User: A loop tyrosine stands out in this site on BgtE-20051, a protein from the powdery mildew fungus Blumeria graminis. How does my minibinder engage it?

Target: MKFIHFTKATTILSLFTSLCATQAVNDGYAMFNCHGVIFYSESVFASAAKAHSLTLGQVNHYPIEIISSTFSGQSPHRLFPMVLDTEVYQGGPLSYFFVVVDRNGREQGLVFNTQNGYQPCQLIL

Starting binder: MNLLDLSPDELRAHLRRVVTEKPEDVPGFDAAAVDWDRAEVTAFDVPDGIQIILNYHNLKTGRRKPALFLAGREDPENIQFL

Structure prediction before any mutation:
Amino acid sequence: MKFIHFTKATTILSLFTSLCATQAVNDGYAMFNCHGVIFYSESVFASAAKAHSLTLGQVNHYPIEIISSTFSGQSPHRLFPMVLDTEVYQGGPLSYFFVVVDRNGREQGLVFNTQNGYQPCQLIL
Amino acid sequence: MNLLDLSPDELRAHLRRVVTEKPEDVPGFDAAAVDWDRAEVTAFDVPDGIQIILNYHNLKTGRRKPALFLAGREDPENIQFL
């Protein structure tokens, strides 16, 4: 079943729009603190899944692959941009926050990219 | 002026001045919503310039919210809202 008829969908859509807006506020738990910017678990895990599944460079040169001994998990790792106010980066200006995944797609934290390298964000316990 | 050398209070004053005086340079940012007296501002040297992180209480929504800006390294009044 692909579609509900428009007249019924209008009434149902109005109710579902209200429910979807309520569910869209549920971002999971506060997971990382990057210099006062809080990233929630739903955004982190959605971004990690994209970092793992996308072709390298598919979205504005991301994800990128790095070989690093400083990240936990199994090398090589991938980085994918984090964004404010959306679940997953789709291109556009960078925030310089990135999710790190290992070769198996396991999330390894968030980092902030500075001129002096990648600095870890604080995991909120 | 190097934004990285400013104290937090000086950086906050600089950001407040620029976004208030040149609102057309930061479309989509509502400087009037910021509780500037309690706002926390930091700066970091990132590949494309100086990233400014504004953590503030939003007077219109009542929530604490970050905003991100990118300033020119050689032109600290050239500020883009991200």

Model: Every structure and binding outcome here is computed, not measured. The binder's loop residues Val46, Pro47 and Asp48 gather around that tyrosine, Tyr96. On the binder's first strand, Phe44 rests against target His35 and Phe112. On its second, Gln51 and Asn55 hydrogen-bond to the target backbone at Ser95 and His35, respectively. On its third, Leu68 nestles against target Leu84, Ser95 and Phe97.

User: Would D45E tighten or loosen the grip on the target?

Model: Loosen it greatly, by prediction. On the first strand, the longer glutamate keeps aspartate's backbone hydrogen bond to target Gln115. Binder Ile53 gains contact with target His35, but binder Val46 and Gln51 both leave target Phe112, which may explain the decline. The start remains the running best.

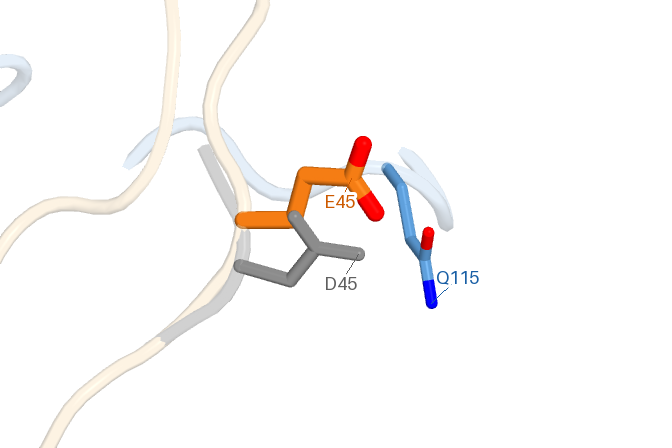
D45E beside target Gln115, with the old side chain gray, the new one orange and the target blue. Here and below, any dashes link polar atoms that lie close in one sampled model; the text counts only contacts that most of the models share.

User: Is I53A+L68M+R73A likely to be harmful to binding?

Model: Yes, likely very harmful, so it is dropped. Binder Ile53, on the second strand, originally grazes target His35, Val37 and Phe97, and the binder's loop residue Arg73 brushes target Gln115. The mutant cannot be placed reliably. Shrinking Ile53 while reshaping Leu68 may undermine the binder's hydrophobic packing, but no single mutation can be blamed.

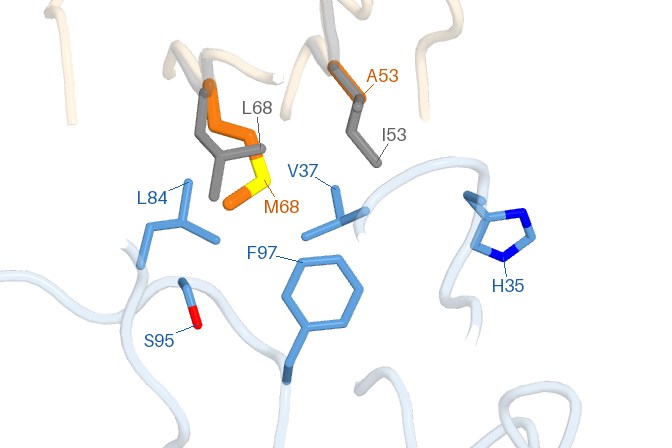
L68M+I53A laid onto the earlier pose, near target His35, Val37, Leu84, Ser95 and Phe97.

User: Briefly: F44Y+R73Y and binding?

Model: No appreciable effect is predicted, so neither is kept. Binder Tyr44 preserves the ring contacts with target His35 and Phe112 and adds a hydrogen bond to that histidine, without evident net benefit. Binder Tyr73 only skims target Gln115, as arginine does.

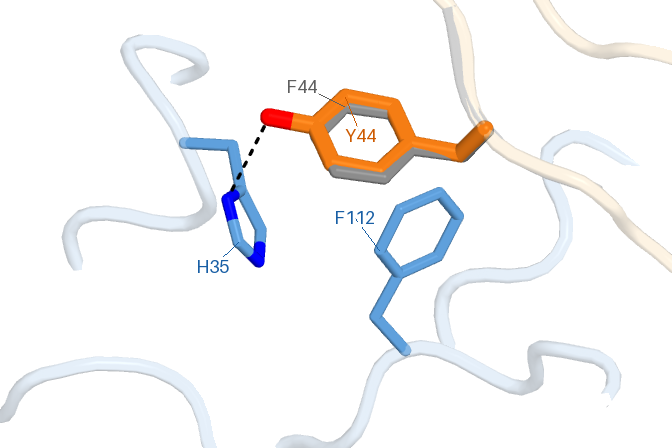
F44Y beside target His35 and Phe112, with the old binder laid onto the new pose.

User: Can you tell me whether D75N improves or worsens binding to the target?

Model: Neither; it looks neutral in the predictions. This binder loop position has no lasting contact with the target as either aspartate or asparagine, so its charge probably matters little. The starting design stays.

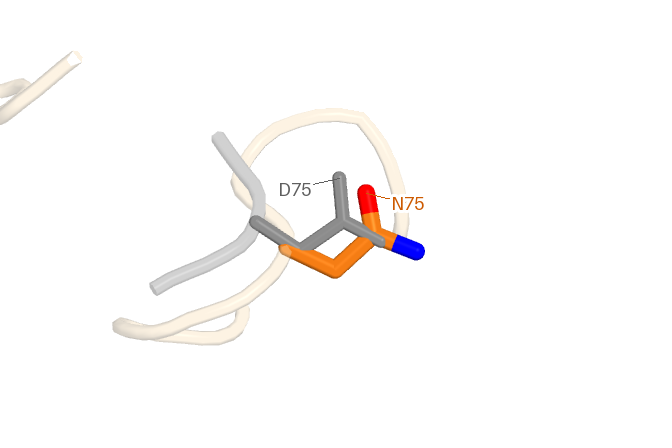
D75N, with no target residue close enough to draw.

User: Weaker or stronger: the binder with V26T+L68H?

Model: Much weaker, as modelled, and it is set aside. No dependable bound arrangement emerges. Binder Val26 lies in a loop without steady target contact, so suspicion falls on putting a polar histidine against target Leu84 and Phe97, though the pair does not isolate that change.

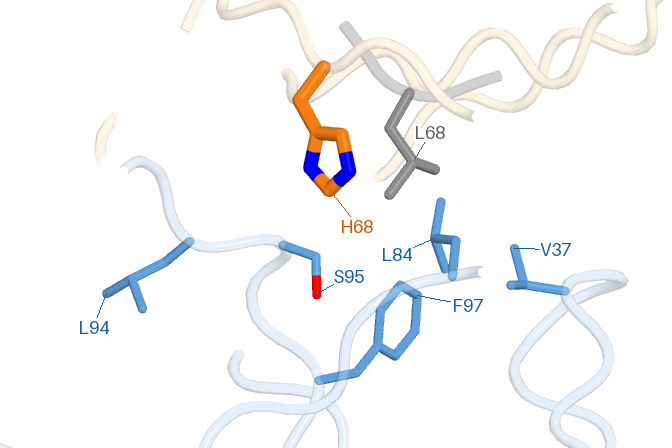
L68H among target Val37, Leu84, Leu94, Ser95 and Phe97.

User: Is binding lost with V46T+I53L+N55A?

Model: Yes, predicted binding declines sharply, leaving the start as the running best. Threonine brings a hydroxyl to where binder Val46 meets target Tyr96 and Phe112, leucine moves the branch of binder Ile53, and alanine removes the amide that bonds to the backbone of target His35. Any could contribute, and the mutant's placement is too uncertain to say more.

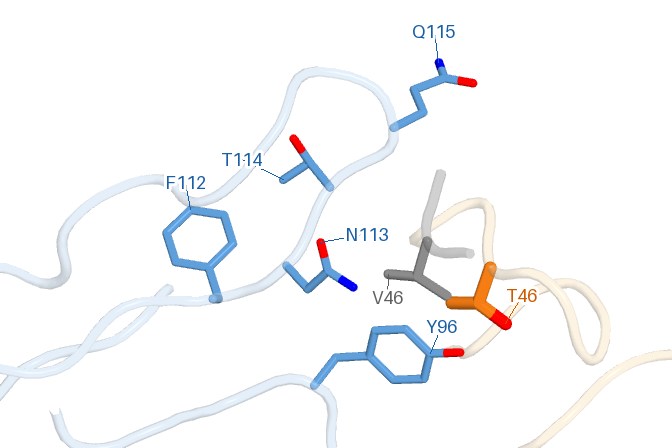
V46T near target Tyr96, Phe112, Asn113, Thr114 and Gln115.

User: Would N55H+Q80R+F81Y tighten or loosen the grip?

Model: Tighten it, the predictions say, and this mutant becomes the running best. Binder His55, like asparagine, bonds to the backbone of target His35 and lies against target Gly36. On the binder's fourth strand, position 80 gives up a faint touch on target Pro93, and position 81 stays out of steady contact. The histidine ring may fit the target loop better, but the contacts do not explain the gain or assign credit.

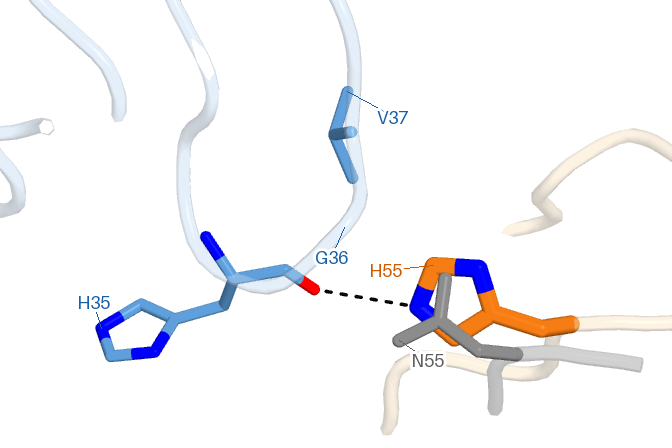
N55H beside target His35, Gly36 and Val37.

User: Is Q51L+R73F+L82F likely to harm binding?

Model: Yes, likely harmful, so the running best stands. Binder Leu51 still meets target Tyr96 and Phe112 but cannot make glutamine's hydrogen bond to target Ser95. Binder Phe73 hardly reaches target Gln115. At the binder's tail, position 82 goes from grazing target Pro93 and Leu94 to lying against Leu94, Ser95 and Tyr96, and binder Leu70 also reaches that tyrosine. The extra packing brings no net benefit, and which mutation costs most is unresolved.

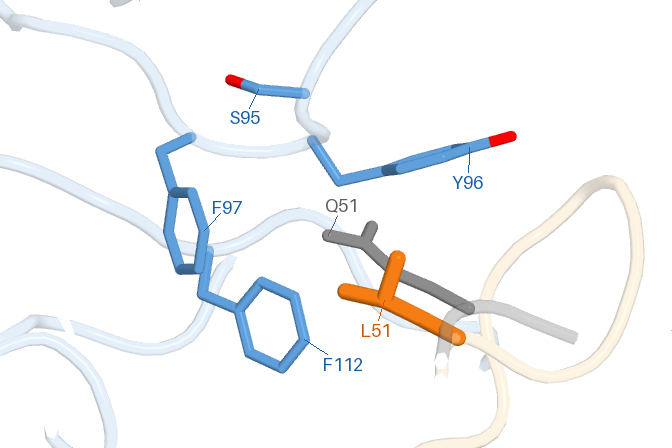
Q51L near target Ser95, Tyr96, Phe97 and Phe112.

User: Briefly: F44H and binding?

Model: It improves predicted binding and joins the running best. Binder His44 sits against target His35 and Phe112, just as phenylalanine does. A smaller, more polar ring may suit this spot in the current design, though the unchanged partners offer no clear explanation.

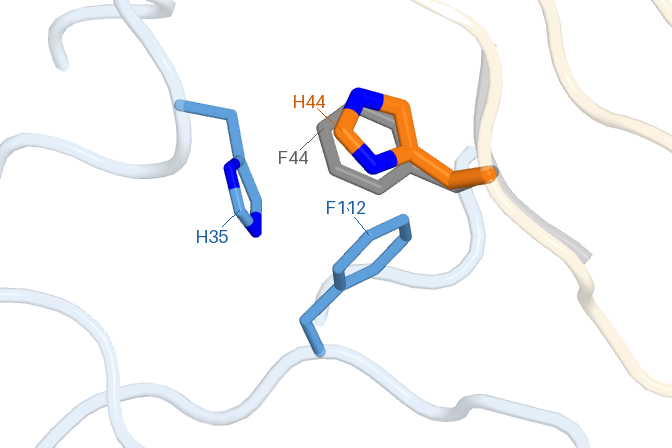
F44H beside target His35 and Phe112.

User: Can you tell me whether H57R improves or worsens binding?

Model: Neither; it is computed to be about neutral and is not carried forward. Although position 57 shares the binder's second strand with His55, neither histidine nor the longer, charged arginine engages the target consistently.

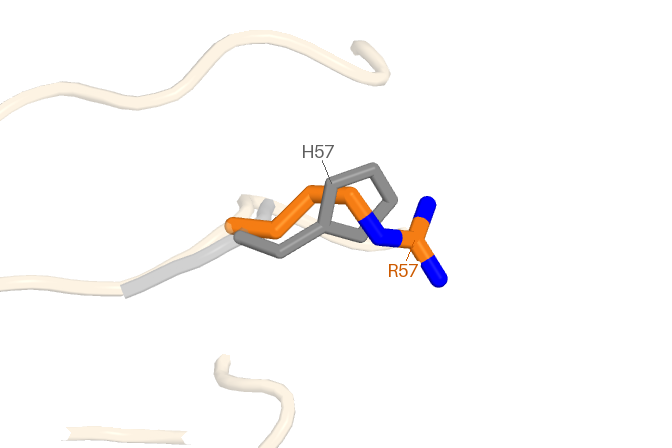
H57R, with no target residue near enough to show.

User: Weaker or stronger: the binder with L68Y+R80S+L82M?

Model: Far weaker, by prediction, so all three are discarded. Binder Tyr68 keeps target Ser95 but loses Leu84, binder Met82 only brushes target Tyr96 where leucine rests against it, and binder position 80 stays uninvolved. Binder Asp45 loses its backbone bond to target Gln115, while binder Gln51 switches its bond from target Ser95 to Leu94. Despite some new contacts, this suggests a disturbed fit, perhaps from the bulky tyrosine.

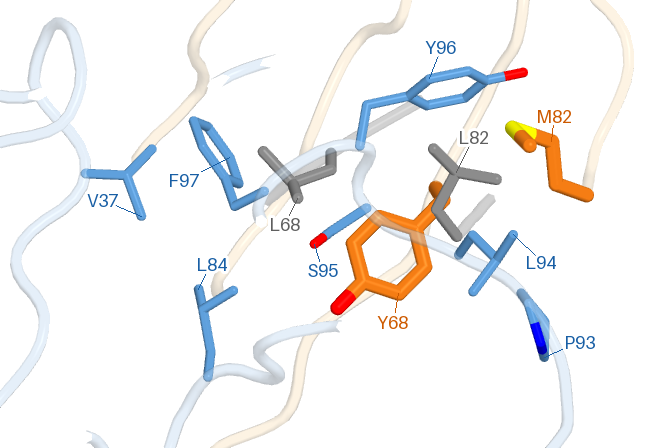
L68Y+L82M near target Leu84, Pro93, Leu94, Ser95 and Tyr96.

User: Is binding lost with T42E+Q51L?

Model: No, a gain is predicted, and both enter the running best. On the binder's first strand, Glu42 hydrogen-bonds to target His35, which the shorter threonine does not engage. Binder Leu51 gives up the bond to target Ser95 but stays against Phe112, a suitable hydrophobic partner. Binder Pro66 also reaches target Leu84 and binder Leu70 reaches target Tyr96, while binder His55 leaves target Val37. The glutamate is a plausible cause, but Q51L, seen now in both a loss and a gain, has no separate test.

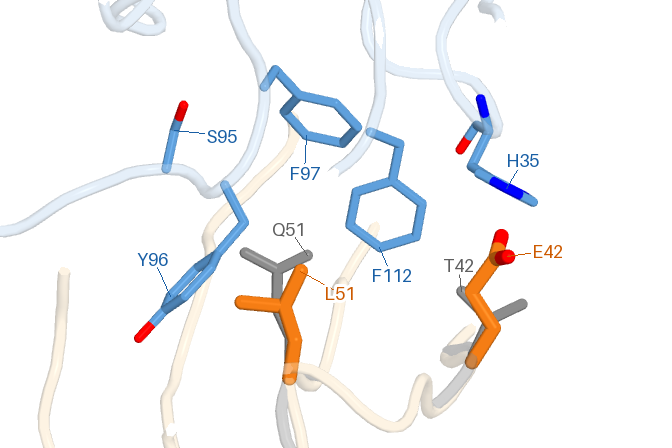
Q51L+T42E with target His35, Ser95, Tyr96, Phe97 and Phe112.

User: Would I53V tighten or loosen the grip?

Model: Loosen it considerably, as modelled, so isoleucine stays. Valine settles against target Val37, which isoleucine only grazes, but binder Pro66 loses that same partner, and binder Glu42 and His55 lose their hydrogen bonds to target His35. Isoleucine may act as a spacer that keeps its neighbors aligned.

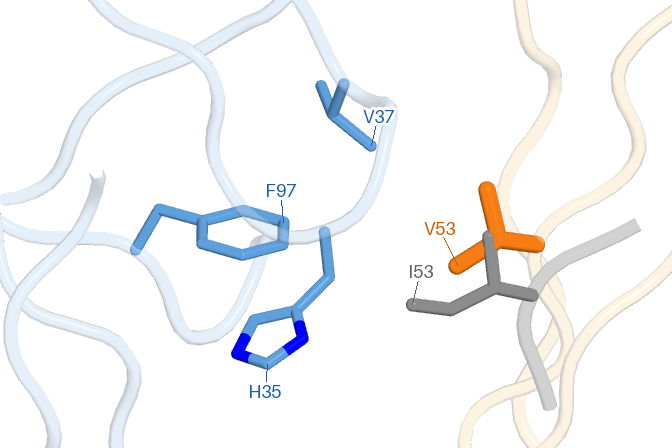
I53V near target His35, Val37 and Phe97.

User: Is L68R likely to be harmful?

Model: Yes, it is expected to be very harmful, and leucine is retained. Arginine still touches target Leu84 and Ser95, but the hydrogen bonds to target His35 disappear, as does binder Leu70's contact with target Tyr96. Accommodating a long, charged side chain on this largely hydrophobic patch probably shifts the binder.

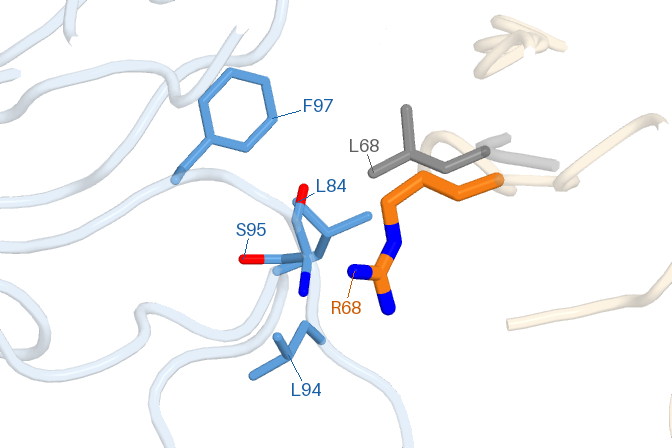
L68R among target Leu84, Leu94, Ser95 and Phe97.

User: Briefly: H44F+G72A and binding?

Model: No clear effect is predicted, and the running best is unchanged. Binder Phe44 keeps target His35 and Phe112, and binder loop position 72 has no steady contact either way. Binder Glu42 loses its bond to target His35, and binder Pro66 leaves target Leu84, at little apparent cost. Histidine's earlier advantage may depend on its surroundings, or the alanine may compensate.

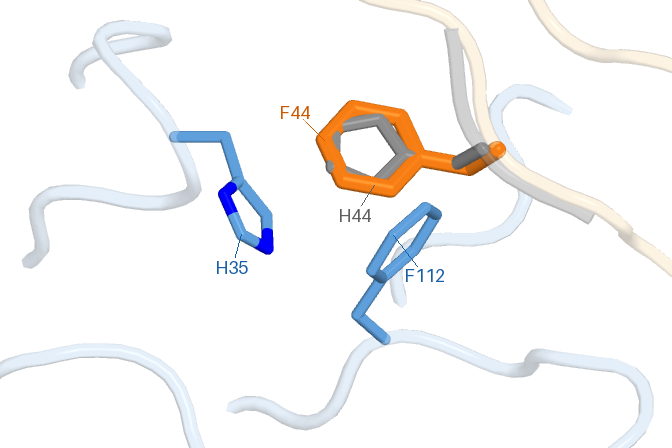
H44F beside target His35 and Phe112.

User: Can you tell me whether H44L improves or worsens binding?

Model: It worsens modelled binding, so histidine stays. Leucine still meets target His35 and Phe112, and binder Glu42 gains packing against that histidine, but binder Val46 and Leu51 slip off target Phe112. A flat ring, shared by histidine, phenylalanine and tyrosine, seems to support this cluster better than a branched chain.

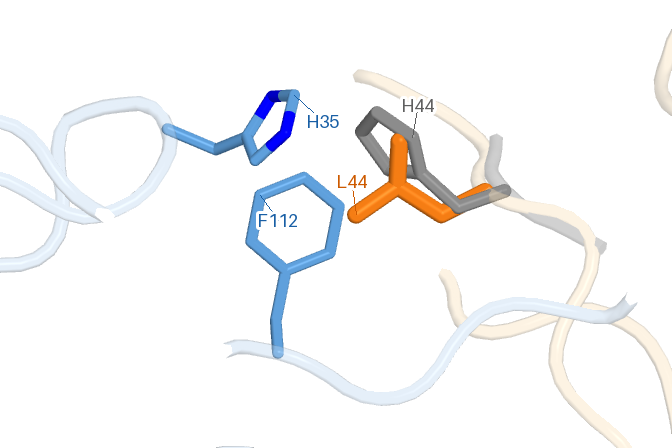
H44L beside target His35 and Phe112.

User: Weaker or stronger: the binder with I53F?

Model: Much weaker in the predictions, and it is not kept. Phenylalanine replaces isoleucine's light touch with fuller contact on target His35, Phe97 and Phe112. However, binder Glu42 loses its hydrogen bond, and binder Pro66 and Leu70 lose target Leu84 and Tyr96, respectively. With valine also faring badly, the position appears to need a closely matched size and shape.

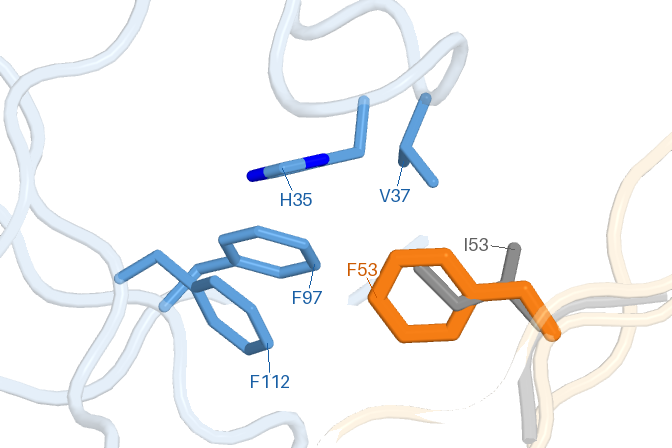
I53F among target His35, Val37, Phe97 and Phe112.

User: Which design is best overall?

Model: The one carrying T42E+F44H+Q51L+N55H+Q80R+F81Y. It is predicted to bind far better than the start, with a confidently modelled interface.

Final binder: MNLLDLSPDELRAHLRRVVTEKPEDVPGFDAAAVDWDRAEVEAHDVPDGILIILHYHNLKTGRRKPALFLAGREDPENIRYL

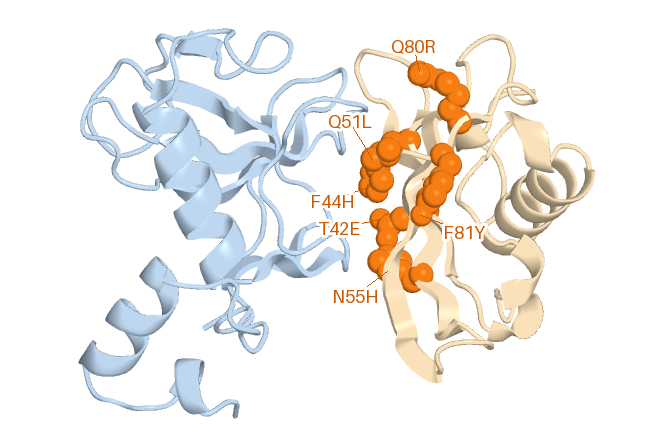
The final complex, with the target pale blue, the binder pale orange and side chains that differ from the start as orange spheres.

User: What does this target want from a binder?

Model: Around target His35, the predictions favor hydrogen-bonding side chains, binder Glu42 and His55, although each arrives alongside other mutations. They also favor a flat ring at binder position 44, bridging target His35 and Phe112, with histidine at least as good as phenylalanine.

Around target Tyr96 and Phe112, they favor hydrophobic cover from binder Val46, Pro47, Leu51, Leu70 and Leu82, with binder Asp48 hydrogen-bonding to the tyrosine. Binder Asp45 pairs its backbone with target Gln115, binder Pro66 and Leu68 cover target Leu84, and binder Ile53 matters despite its light contact.

They disfavor lengthening binder Asp45 to glutamate, exchanging the ring at 44 for leucine, resizing Ile53 and replacing Leu68, where arginine gives the clearest evidence. Above all, they favor side chains that let these patches engage together, since extra packing at one position can come with lost contacts elsewhere.